Mutational analysis of a nanobody against a Pseudomonas DNA-binding protein

The nanobody covered a helical surface of its target, a DNA-binding protein from Pseudomonas, where exposed hydrophobic side chains lay beside a group of acidic ones. Structures and outcomes alike were computed rather than measured, with every effect on binding judged from how a structure prediction model rated the interface.

Target sequence: MPQEKIDLLRLQKPIRDEMNDLLRALNAASTREDIEAERAIQIESIQALQNTKRLRPADAEALFIIFDDAAEAKLENLP

Starting nanobody: EVQLVESGGGLVKPGGSLRLSCAASGFTIGSYHMAWFRQAPGKEREFVSKIYVSGITGYADSVKGRFTISRDNAKNSLYLQMNSLRAEDTAVYYCARLVLSGGYVEEIWGQGTLVTVSS

Predicted starting complex, target first:
């Protein structure tokens, strides 16, 4: 489950809350278009955190992987 | 057993181009997040480019617009097209498979291929 993988990173609360909000938005998306829109937001958000040094490079890469896998899983499950 | 074998490195003049290849065995390349890294003499290994299972790509700022990552799932291979090469691109280039394990990203590396950009 994507939430469990995020929890294992042991991110500081403000960043963890941002990641949880991103996951919640992805989970609520129900069309290919909406899922792809959330994917773009995820990438931009994680990259911004990395670029402002609020997120270690290792944690950013883990998050990119977690969210890419989660979005692909939702796409595979669409009717 | 998982193996990654890089090839296509060589000597090239500034402004030239090279295409690196990475042949994967022991796994299906399209099922994994993949990346290119490089290491110049006396420096730490640095990120160059990545391609996710989704096909979404990412690049280090120093190579954006000059390098293109791609994969060919039928050939089980990853590629890096390098254009407008500069002396600072001189490095050993490594293909890597990225797997999330227990809260960290594991990297499985190839042996590397040397790229030398020199007049």
């Amino acid at each position: 489950m994507p939430q469990e993988k995020i929890d294992l990173l042991r991110l500081q609360k403000p960043i963890r809350d941002e990641m949880n909000d991103l996951l919640r938005a992805l989970n609520a998306a129900s069309t290919r278009e909406d899922i792809e829109a959330e994917r773009a937001i995820q990438i931009e958000s994680i990259q911004a955190l990395q670029n402002t040094k609020r997120l270690r490079p290792a944690d950013a890469e883990a998050l990119f992987i977690i969210f890419d896998d989660a979005a692909e899983a939702k796409l595979e499950n669409l009717p | 057993e998982v193996q990654l074998v890089e090839s296509g490195g060589g000597l090239v003049k500034p402004g030239g181009s090279l295409r690196l290849s990475c042949a994967a065995s022991g796994f299906t390349i399209g099922s994994y997040h993949m990346a290119w890294f490089r290491q110049a003499p006396g420096k730490e290994r640095e990120f160059v480019s990545k391609i996710y299972v989704s096909g979404i790509t990412g690049y280090a700022d120093s190579v954006k617009g000059r390098f293109t990552i791609s994969r060919d799932n039928a050939k089980n291979s990853l590629y890096l097209q390098m254009n407008s090469l500069r002396a600072e691109d001189t490095a050993v280039y490594y293909c890597a498979r990225l797997v999330l394990s227990g809260g960290y990203v594991e990297e499985i590396w190839g042996q590397g291929t040397l790229v030398t950009v020199s007049s």

Residues are numbered sequentially along each chain, not by an antibody scheme, and all mutations were in the nanobody. At the start, His33 in CDR1 lay against target Ile65 and Asp68 and hydrogen-bonded to Asp69. In CDR2, Lys50 and Tyr52 engaged target Glu61, Ser54 bonded to target Asp68, and Ile56 rested on target Arg39 and Ile43. In CDR3, Leu100 and Val105 together covered target Lys5, Glu61, Ala62, Ile65 and Ile66. Each mutant was made from, and compared with, the best design so far, called the current lead.

1. Isoleucine 56, which rested on target Arg39 and Ile43, was mutated to serine. The mutant ranked worse and was set aside. Serine only grazed Ile43, suggesting that a short polar side chain could not replace the packing of the larger isoleucine.

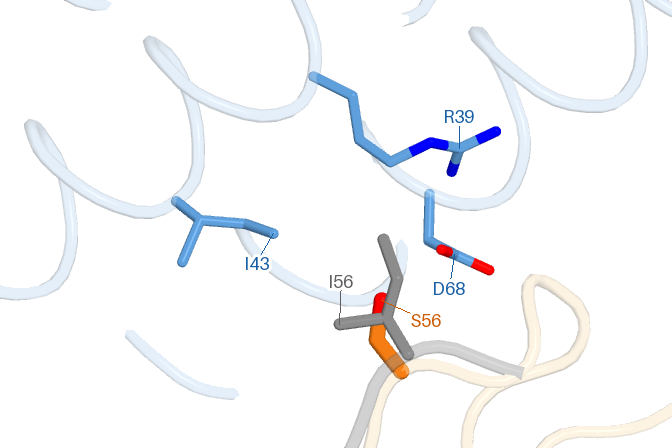
Isoleucine 56 to serine, with the old side chain in gray, the new one in orange, and target Arg39, Ile43 and Asp68 in blue. These views use one predicted model apiece and draw its polar contacts as dashes; the text follows the consensus of the predictions, so the two can differ.

2. Three mutations came together: tyrosine 52 to aspartate, serine 54 to arginine and leucine 98 to isoleucine. Tyr52 had contacted target Glu61, Phe64 and Asp68, Ser54 had met target Asp68 and Glu72, and Leu98 in CDR3 had brushed target Glu61 and Ile65. The combination ranked far worse. It could not be placed confidently on the target. Aspartate among acidic target residues was a plausible cause, although no single mutation could be blamed.

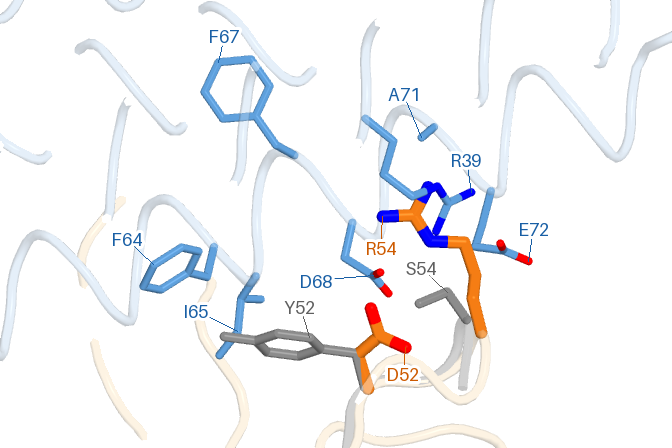
Serine 54 to arginine and tyrosine 52 to aspartate, laid onto the lead's pose near target Arg39, Phe64, Asp68 and Glu72.

3. Isoleucine 56 was changed to glycine, removing the side chain that met target Arg39 and Ile43. This mutant ranked far worse than the current lead. No reliable binding arrangement emerged. Glycine probably gave up even more packing than serine had, and it may also have loosened CDR2.

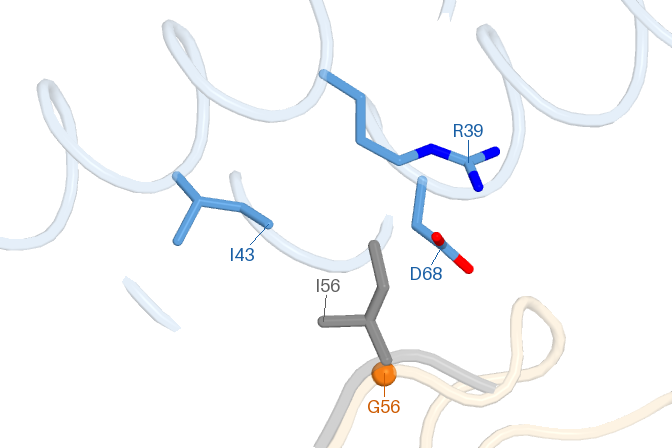
Isoleucine 56 to glycine, with target Arg39, Ile43 and Asp68.

4. Glycine 103, a CDR3 residue in glancing contact with target Leu8 and Leu9, became valine. The result was a worse ranking. Valine did settle against both leucines, so the contacts did not explain the decline. A branched residue may have strained a loop shape that glycine adopted easily.

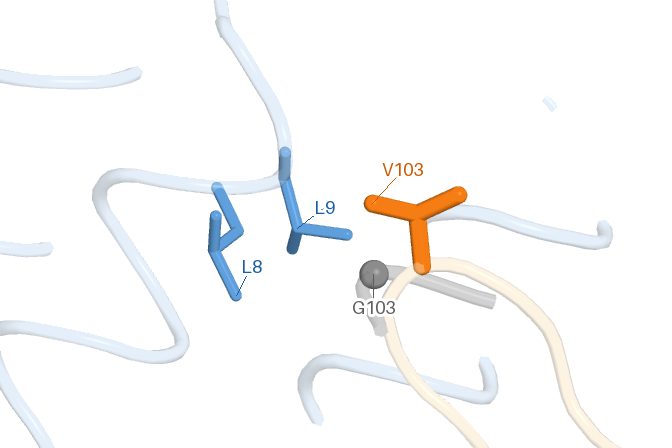
Glycine 103 to valine, beside target Leu8 and Leu9.

5. Tyrosine 104 in CDR3, which had no lasting contact with the target, was mutated to serine. The mutant ranked better and became the current lead. Serine made no consistent contact either, so any benefit was presumably indirect, perhaps through the conformation of the loop.

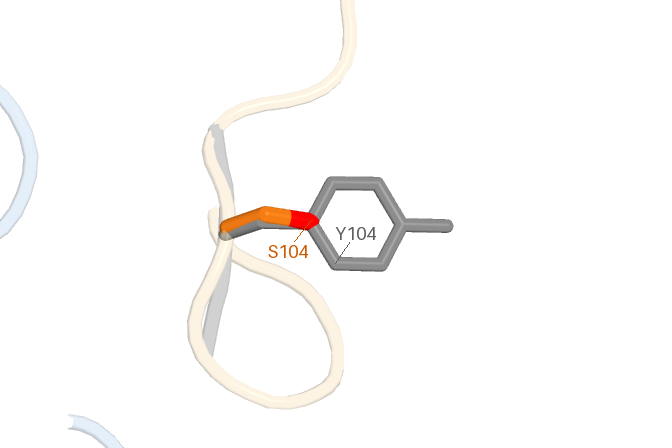
Tyrosine 104 to serine, with no target residue near enough to draw.

6. The next mutant combined valine 53 to lysine, leucine 100 to phenylalanine and glutamate 107 to serine. In the lead, Val53 in CDR2 had made a backbone hydrogen bond to target Asp68, Leu100 had touched target Ala62 and Ile66, and Glu107 in CDR3 had lacked a steady partner. It ranked better, and all three mutations were carried forward. Lys53 kept the backbone bond, formed a salt bridge with target Asp69 and lay along Glu72. Phe100 additionally reached target Lys5, Leu8 and Leu9, while nanobody His33 gained packing against Asp69. Either charge pairing or wider hydrophobic coverage could have helped, but this mutant did not separate them.

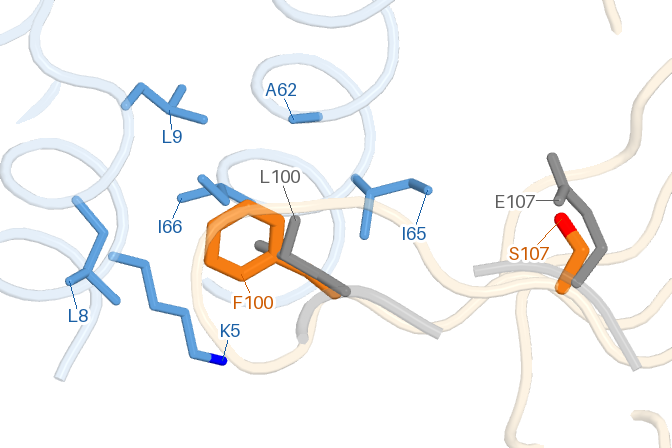
Leucine 100 to phenylalanine and glutamate 107 to serine, with target Lys5, Leu8, Leu9, Ala62, Ile65 and Ile66.

7. Lysine 53, which contacted target Asp68, Asp69 and Glu72, was mutated to arginine. Ranking better, this mutant took over as the current lead. Arginine preserved those contacts and added a salt bridge to target Glu76. Its longer reach and broad guanidinium group probably let it span acidic residues on separate turns of the helix.

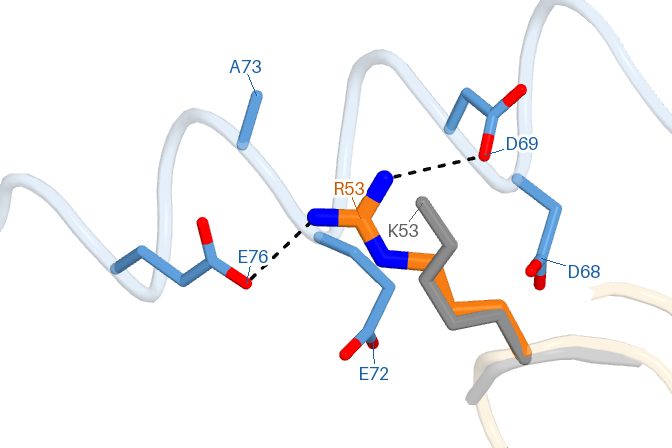
Lysine 53 to arginine, with target Asp68, Asp69, Glu72, Ala73 and Glu76.

8. Glycine 30 in CDR1, which did not consistently touch the target, was changed to serine. The ranking was about the same, and the lead was retained. Serine likewise found no partner, as might be expected of a position outside the interface.

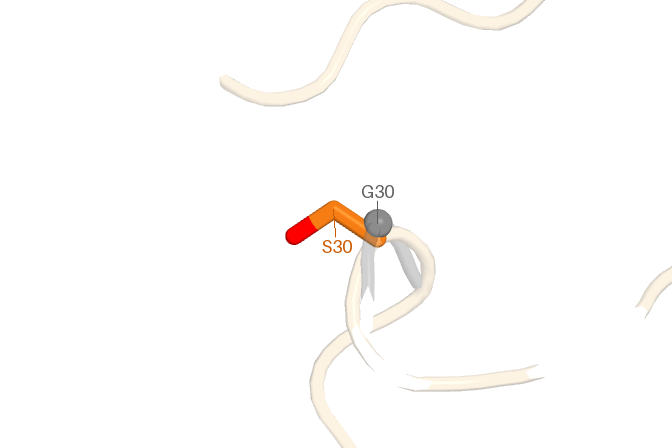
Glycine 30 to serine, with no target residue within drawing distance.

9. Phenylalanine 100 to tyrosine, glycine 102 to leucine and valine 105 to isoleucine were introduced together in CDR3. Phe100 had covered target Lys5, Leu8, Leu9, Ala62 and Ile66, Gly102 had grazed target Leu8, and Val105 had sat on target Glu61, Ala62 and Ile65. The mutant ranked far worse. Tyr100 hydrogen-bonded to the backbone of target Lys5 but lost Leu8, and nanobody Leu98 lost its packing on target Ile65. The other two positions kept their contacts. The added bulk may collectively have shifted the loop.

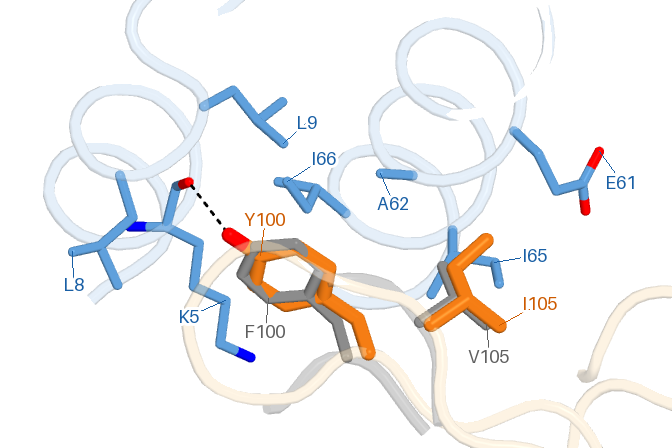
Phenylalanine 100 to tyrosine and valine 105 to isoleucine, with target Lys5, Leu8, Leu9, Glu61, Ala62, Ile65 and Ile66.

10. Tyrosine 52 was mutated to arginine, and both leucine 98 and phenylalanine 100 to tyrosine. Tyr52 had lain against target Phe64, Ile65 and Asp68, Leu98 against target Ile65, and Phe100 across the patch around target Leu9 and Ile66. Together these mutations ranked far worse. The complex was too uncertain for contacts to be assigned. Adding charge and polar groups over hydrophobic surface may have been responsible.

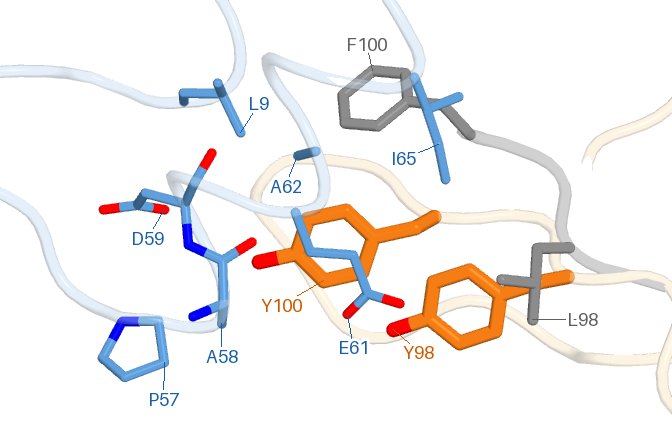
Phenylalanine 100 and leucine 98 to tyrosine, laid onto the lead's pose near target Leu9, Glu61, Ala62 and Ile65.

11. Phenylalanine 100, in contact with target Lys5, Leu8, Leu9, Ala62 and Ile66, was returned to leucine. This mutant ranked about level with the lead, so phenylalanine stayed. Leucine kept Lys5, Ala62 and Ile66 but not the target's two leucines, and nanobody Leu98 slipped off target Ile65. The ring's extra contacts thus seemed dispensable, hinting that the gain in mutant 6 owed more to its other mutations.

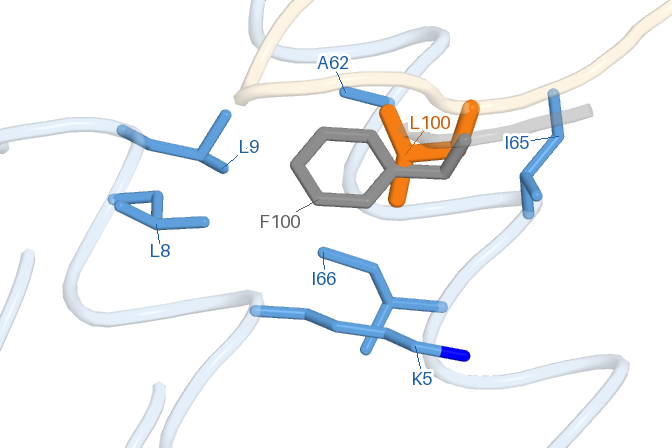
Phenylalanine 100 to leucine, with target Lys5, Leu8, Leu9, Ala62, Ile65 and Ile66.

12. Serine 107, which had no stable contact with the target, was mutated to glutamine. The mutant ranked better and was adopted as the current lead. Glutamine did not engage the target steadily either, leaving the improvement unexplained by contacts.

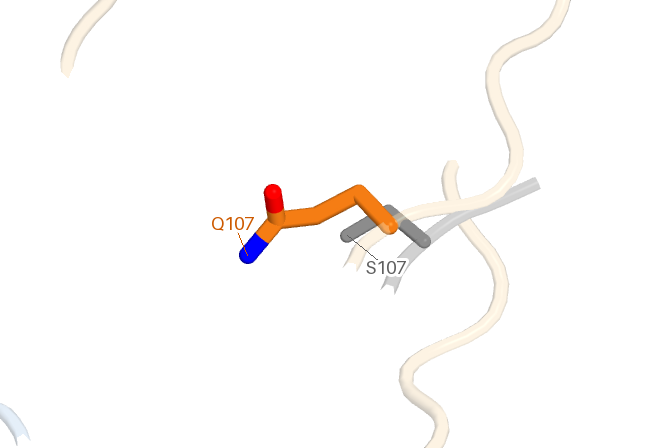
Serine 107 to glutamine, with no target residue close enough to show.

13. This mutant carried histidine 33 to tyrosine, arginine 53 to histidine and valine 105 to leucine. His33 had contacted target Ile65, Asp68 and Asp69, Arg53 had bridged target Asp69 and Glu76, and Val105 had covered target Glu61, Ala62 and Ile65. It ranked far worse. Tyr33 bonded to Glu61 instead of Asp69, His53 replaced the salt bridges with a hydrogen bond to Asp69, and Leu105 scarcely met the surface. Nanobody Ile56 and Leu98 also lost packing. The missing charge pairs probably mattered, but the damage was too widespread to apportion.

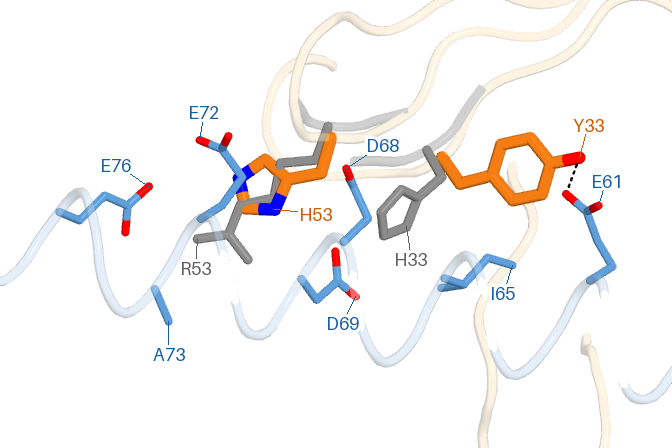
Arginine 53 to histidine and histidine 33 to tyrosine, with target Glu61, Ile65, Asp68, Asp69, Glu72 and Glu76.

14. Tyrosine 52, which hydrogen-bonded to target Glu61 and lay against Phe64, Ile65 and Asp68, became phenylalanine. Removing this one hydroxyl gave a far worse ranking. The ring still met Phe64 and Asp68, but its bond to Glu61 disappeared, as did the salt bridge from nanobody Lys50 to the same glutamate. Packing on target Ile65 and Asp69 also diminished, although nanobody Ile56 gained contact with target Ile43. The hydroxyl appeared to anchor a polar network around Glu61.

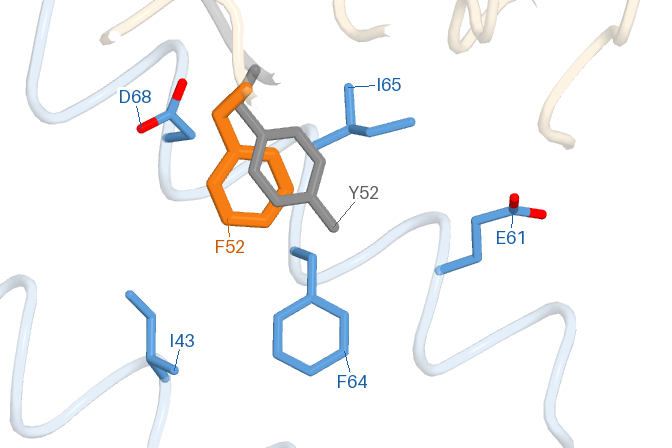
Tyrosine 52 to phenylalanine, with target Ile43, Glu61, Phe64, Ile65 and Asp68.

15. Arginine 53, the salt-bridge partner of target Asp69 and Glu76, was mutated to isoleucine. Against the current lead, the mutant ranked far worse. The backbone bond to target Asp68 and the packing on Glu72 survived, but the salt bridges did not. Elsewhere, Phe100 lost target Leu8 and Ile56 gained target Ile43. This single mutation supported the inference that the acidic patch favored a positive charge at position 53.

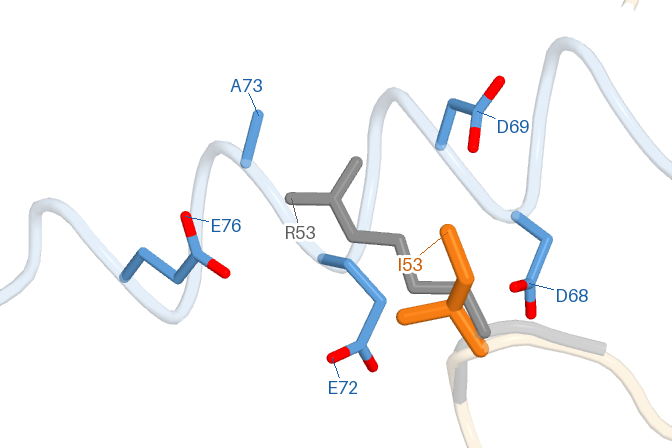
Arginine 53 to isoleucine, with target Asp68, Asp69, Glu72, Ala73 and Glu76.

16. Serine 54 to threonine was combined with phenylalanine 100 to isoleucine and valine 105 to alanine. Ser54 had hydrogen-bonded to target Asp68, while the two CDR3 residues had covered the surface around target Ala62, Ile65 and Ile66. The ranking was far worse. No trustworthy pose was obtained. Branching near the backbone at positions 54 and 100, or reduced packing at 105, could each have contributed.

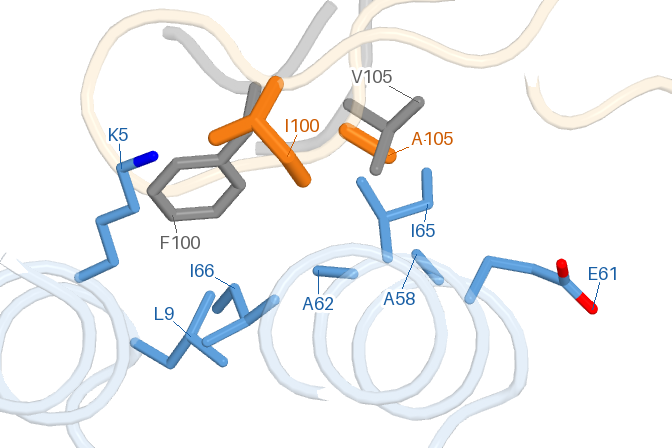
Phenylalanine 100 to isoleucine and valine 105 to alanine, with target Lys5, Leu9, Glu61, Ala62, Ile65 and Ile66.

17. Serine 54 was changed to aspartate, isoleucine 56 to valine and glycine 103 to aspartate. Ser54 had met target Asp68 and Glu72, Ile56 had leaned on target Arg39, and Gly103 had skimmed target Leu8 and Leu9. This set ranked far worse. The nanobody's placement became uncertain. One new carboxylate would have faced acidic residues and the other hydrophobic ones, both plausible penalties, though neither was tested alone.

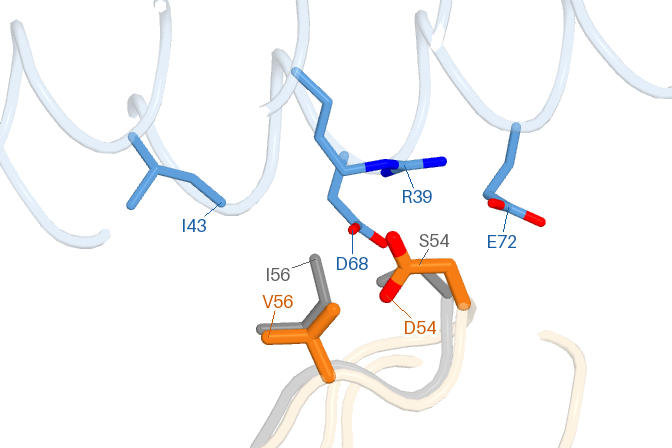
Serine 54 to aspartate and isoleucine 56 to valine, laid onto the lead's pose near target Arg39, Ile43, Asp68 and Glu72.

18. Isoleucine 56, which lay against target Arg39, was mutated to arginine. The ranking was essentially unchanged, and isoleucine was kept. Arginine rested on target Ile43 instead. Taken with the serine and glycine mutants, this suggested that the position needed a side chain large enough to pack, a role that arginine's aliphatic stem could also fill.

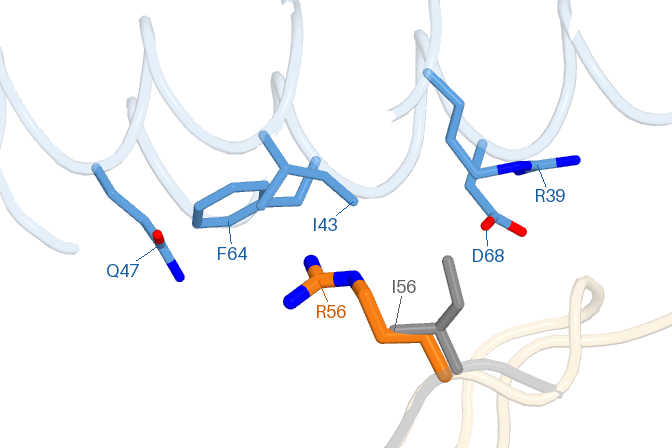
Isoleucine 56 to arginine, with target Arg39, Ile43, Gln47, Phe64 and Asp68.

19. Phenylalanine 100, which spanned target Lys5, Leu8, Leu9, Ala62 and Ile66, was mutated to histidine. The mutant ranked far worse. It yielded no dependable model of the complex. Since leucine had been tolerated, this patch probably required hydrophobic character more than an aromatic ring.

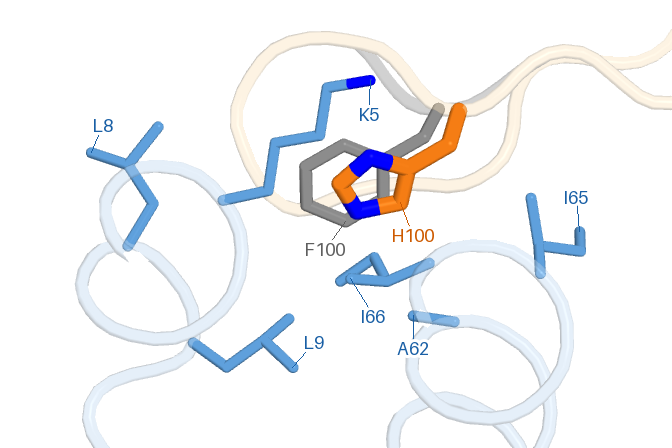
Phenylalanine 100 to histidine, with target Lys5, Leu8, Leu9, Ala62, Ile65 and Ile66.

The best design overall was mutant 12, which ranked far better than the start and had a confidently predicted interface. Its net mutations were valine 53 to arginine, leucine 100 to phenylalanine, tyrosine 104 to serine and glutamate 107 to glutamine.

Final nanobody: EVQLVESGGGLVKPGGSLRLSCAASGFTIGSYHMAWFRQAPGKEREFVSKIYRSGITGYADSVKGRFTISRDNAKNSLYLQMNSLRAEDTAVYYCARLVFSGGSVEQIWGQGTLVTVSS

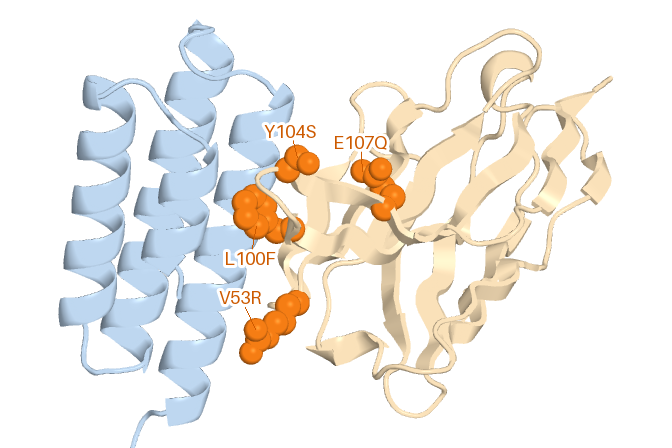
The whole final complex, with the target in pale blue, the nanobody in pale orange and the side chains that differ from the start as orange spheres.

The predictions favored a binder that met the target's acidic residues with positive charges and hydrogen-bond donors. Arginine was preferred at position 53, where it reached target Asp69 and Glu76. Tyr52, with its hydroxyl, joined Lys50 in holding target Glu61, while Ser54 bonded to target Asp68 and His33 to target Asp69. The hydrophobic surface favored phenylalanine or leucine at position 100, with nanobody Leu98 and Val105 covering target Ile65, and a substantial side chain such as isoleucine or arginine at position 56. Serine at 104 and glutamine at 107 were also preferred, without steady contacts to explain why.

The predictions argued against removing the hydroxyl at 52 or the charge at 53, cutting position 56 back to serine or glycine, and placing histidine at 100 or valine at 103. Acidic residues in CDR2 and extra bulk in CDR3 also looked unfavorable, although that evidence came mostly from combined mutations. What the predictions favored was chemistry matched to each patch of the target, since added contact alone did not reliably improve the ranking.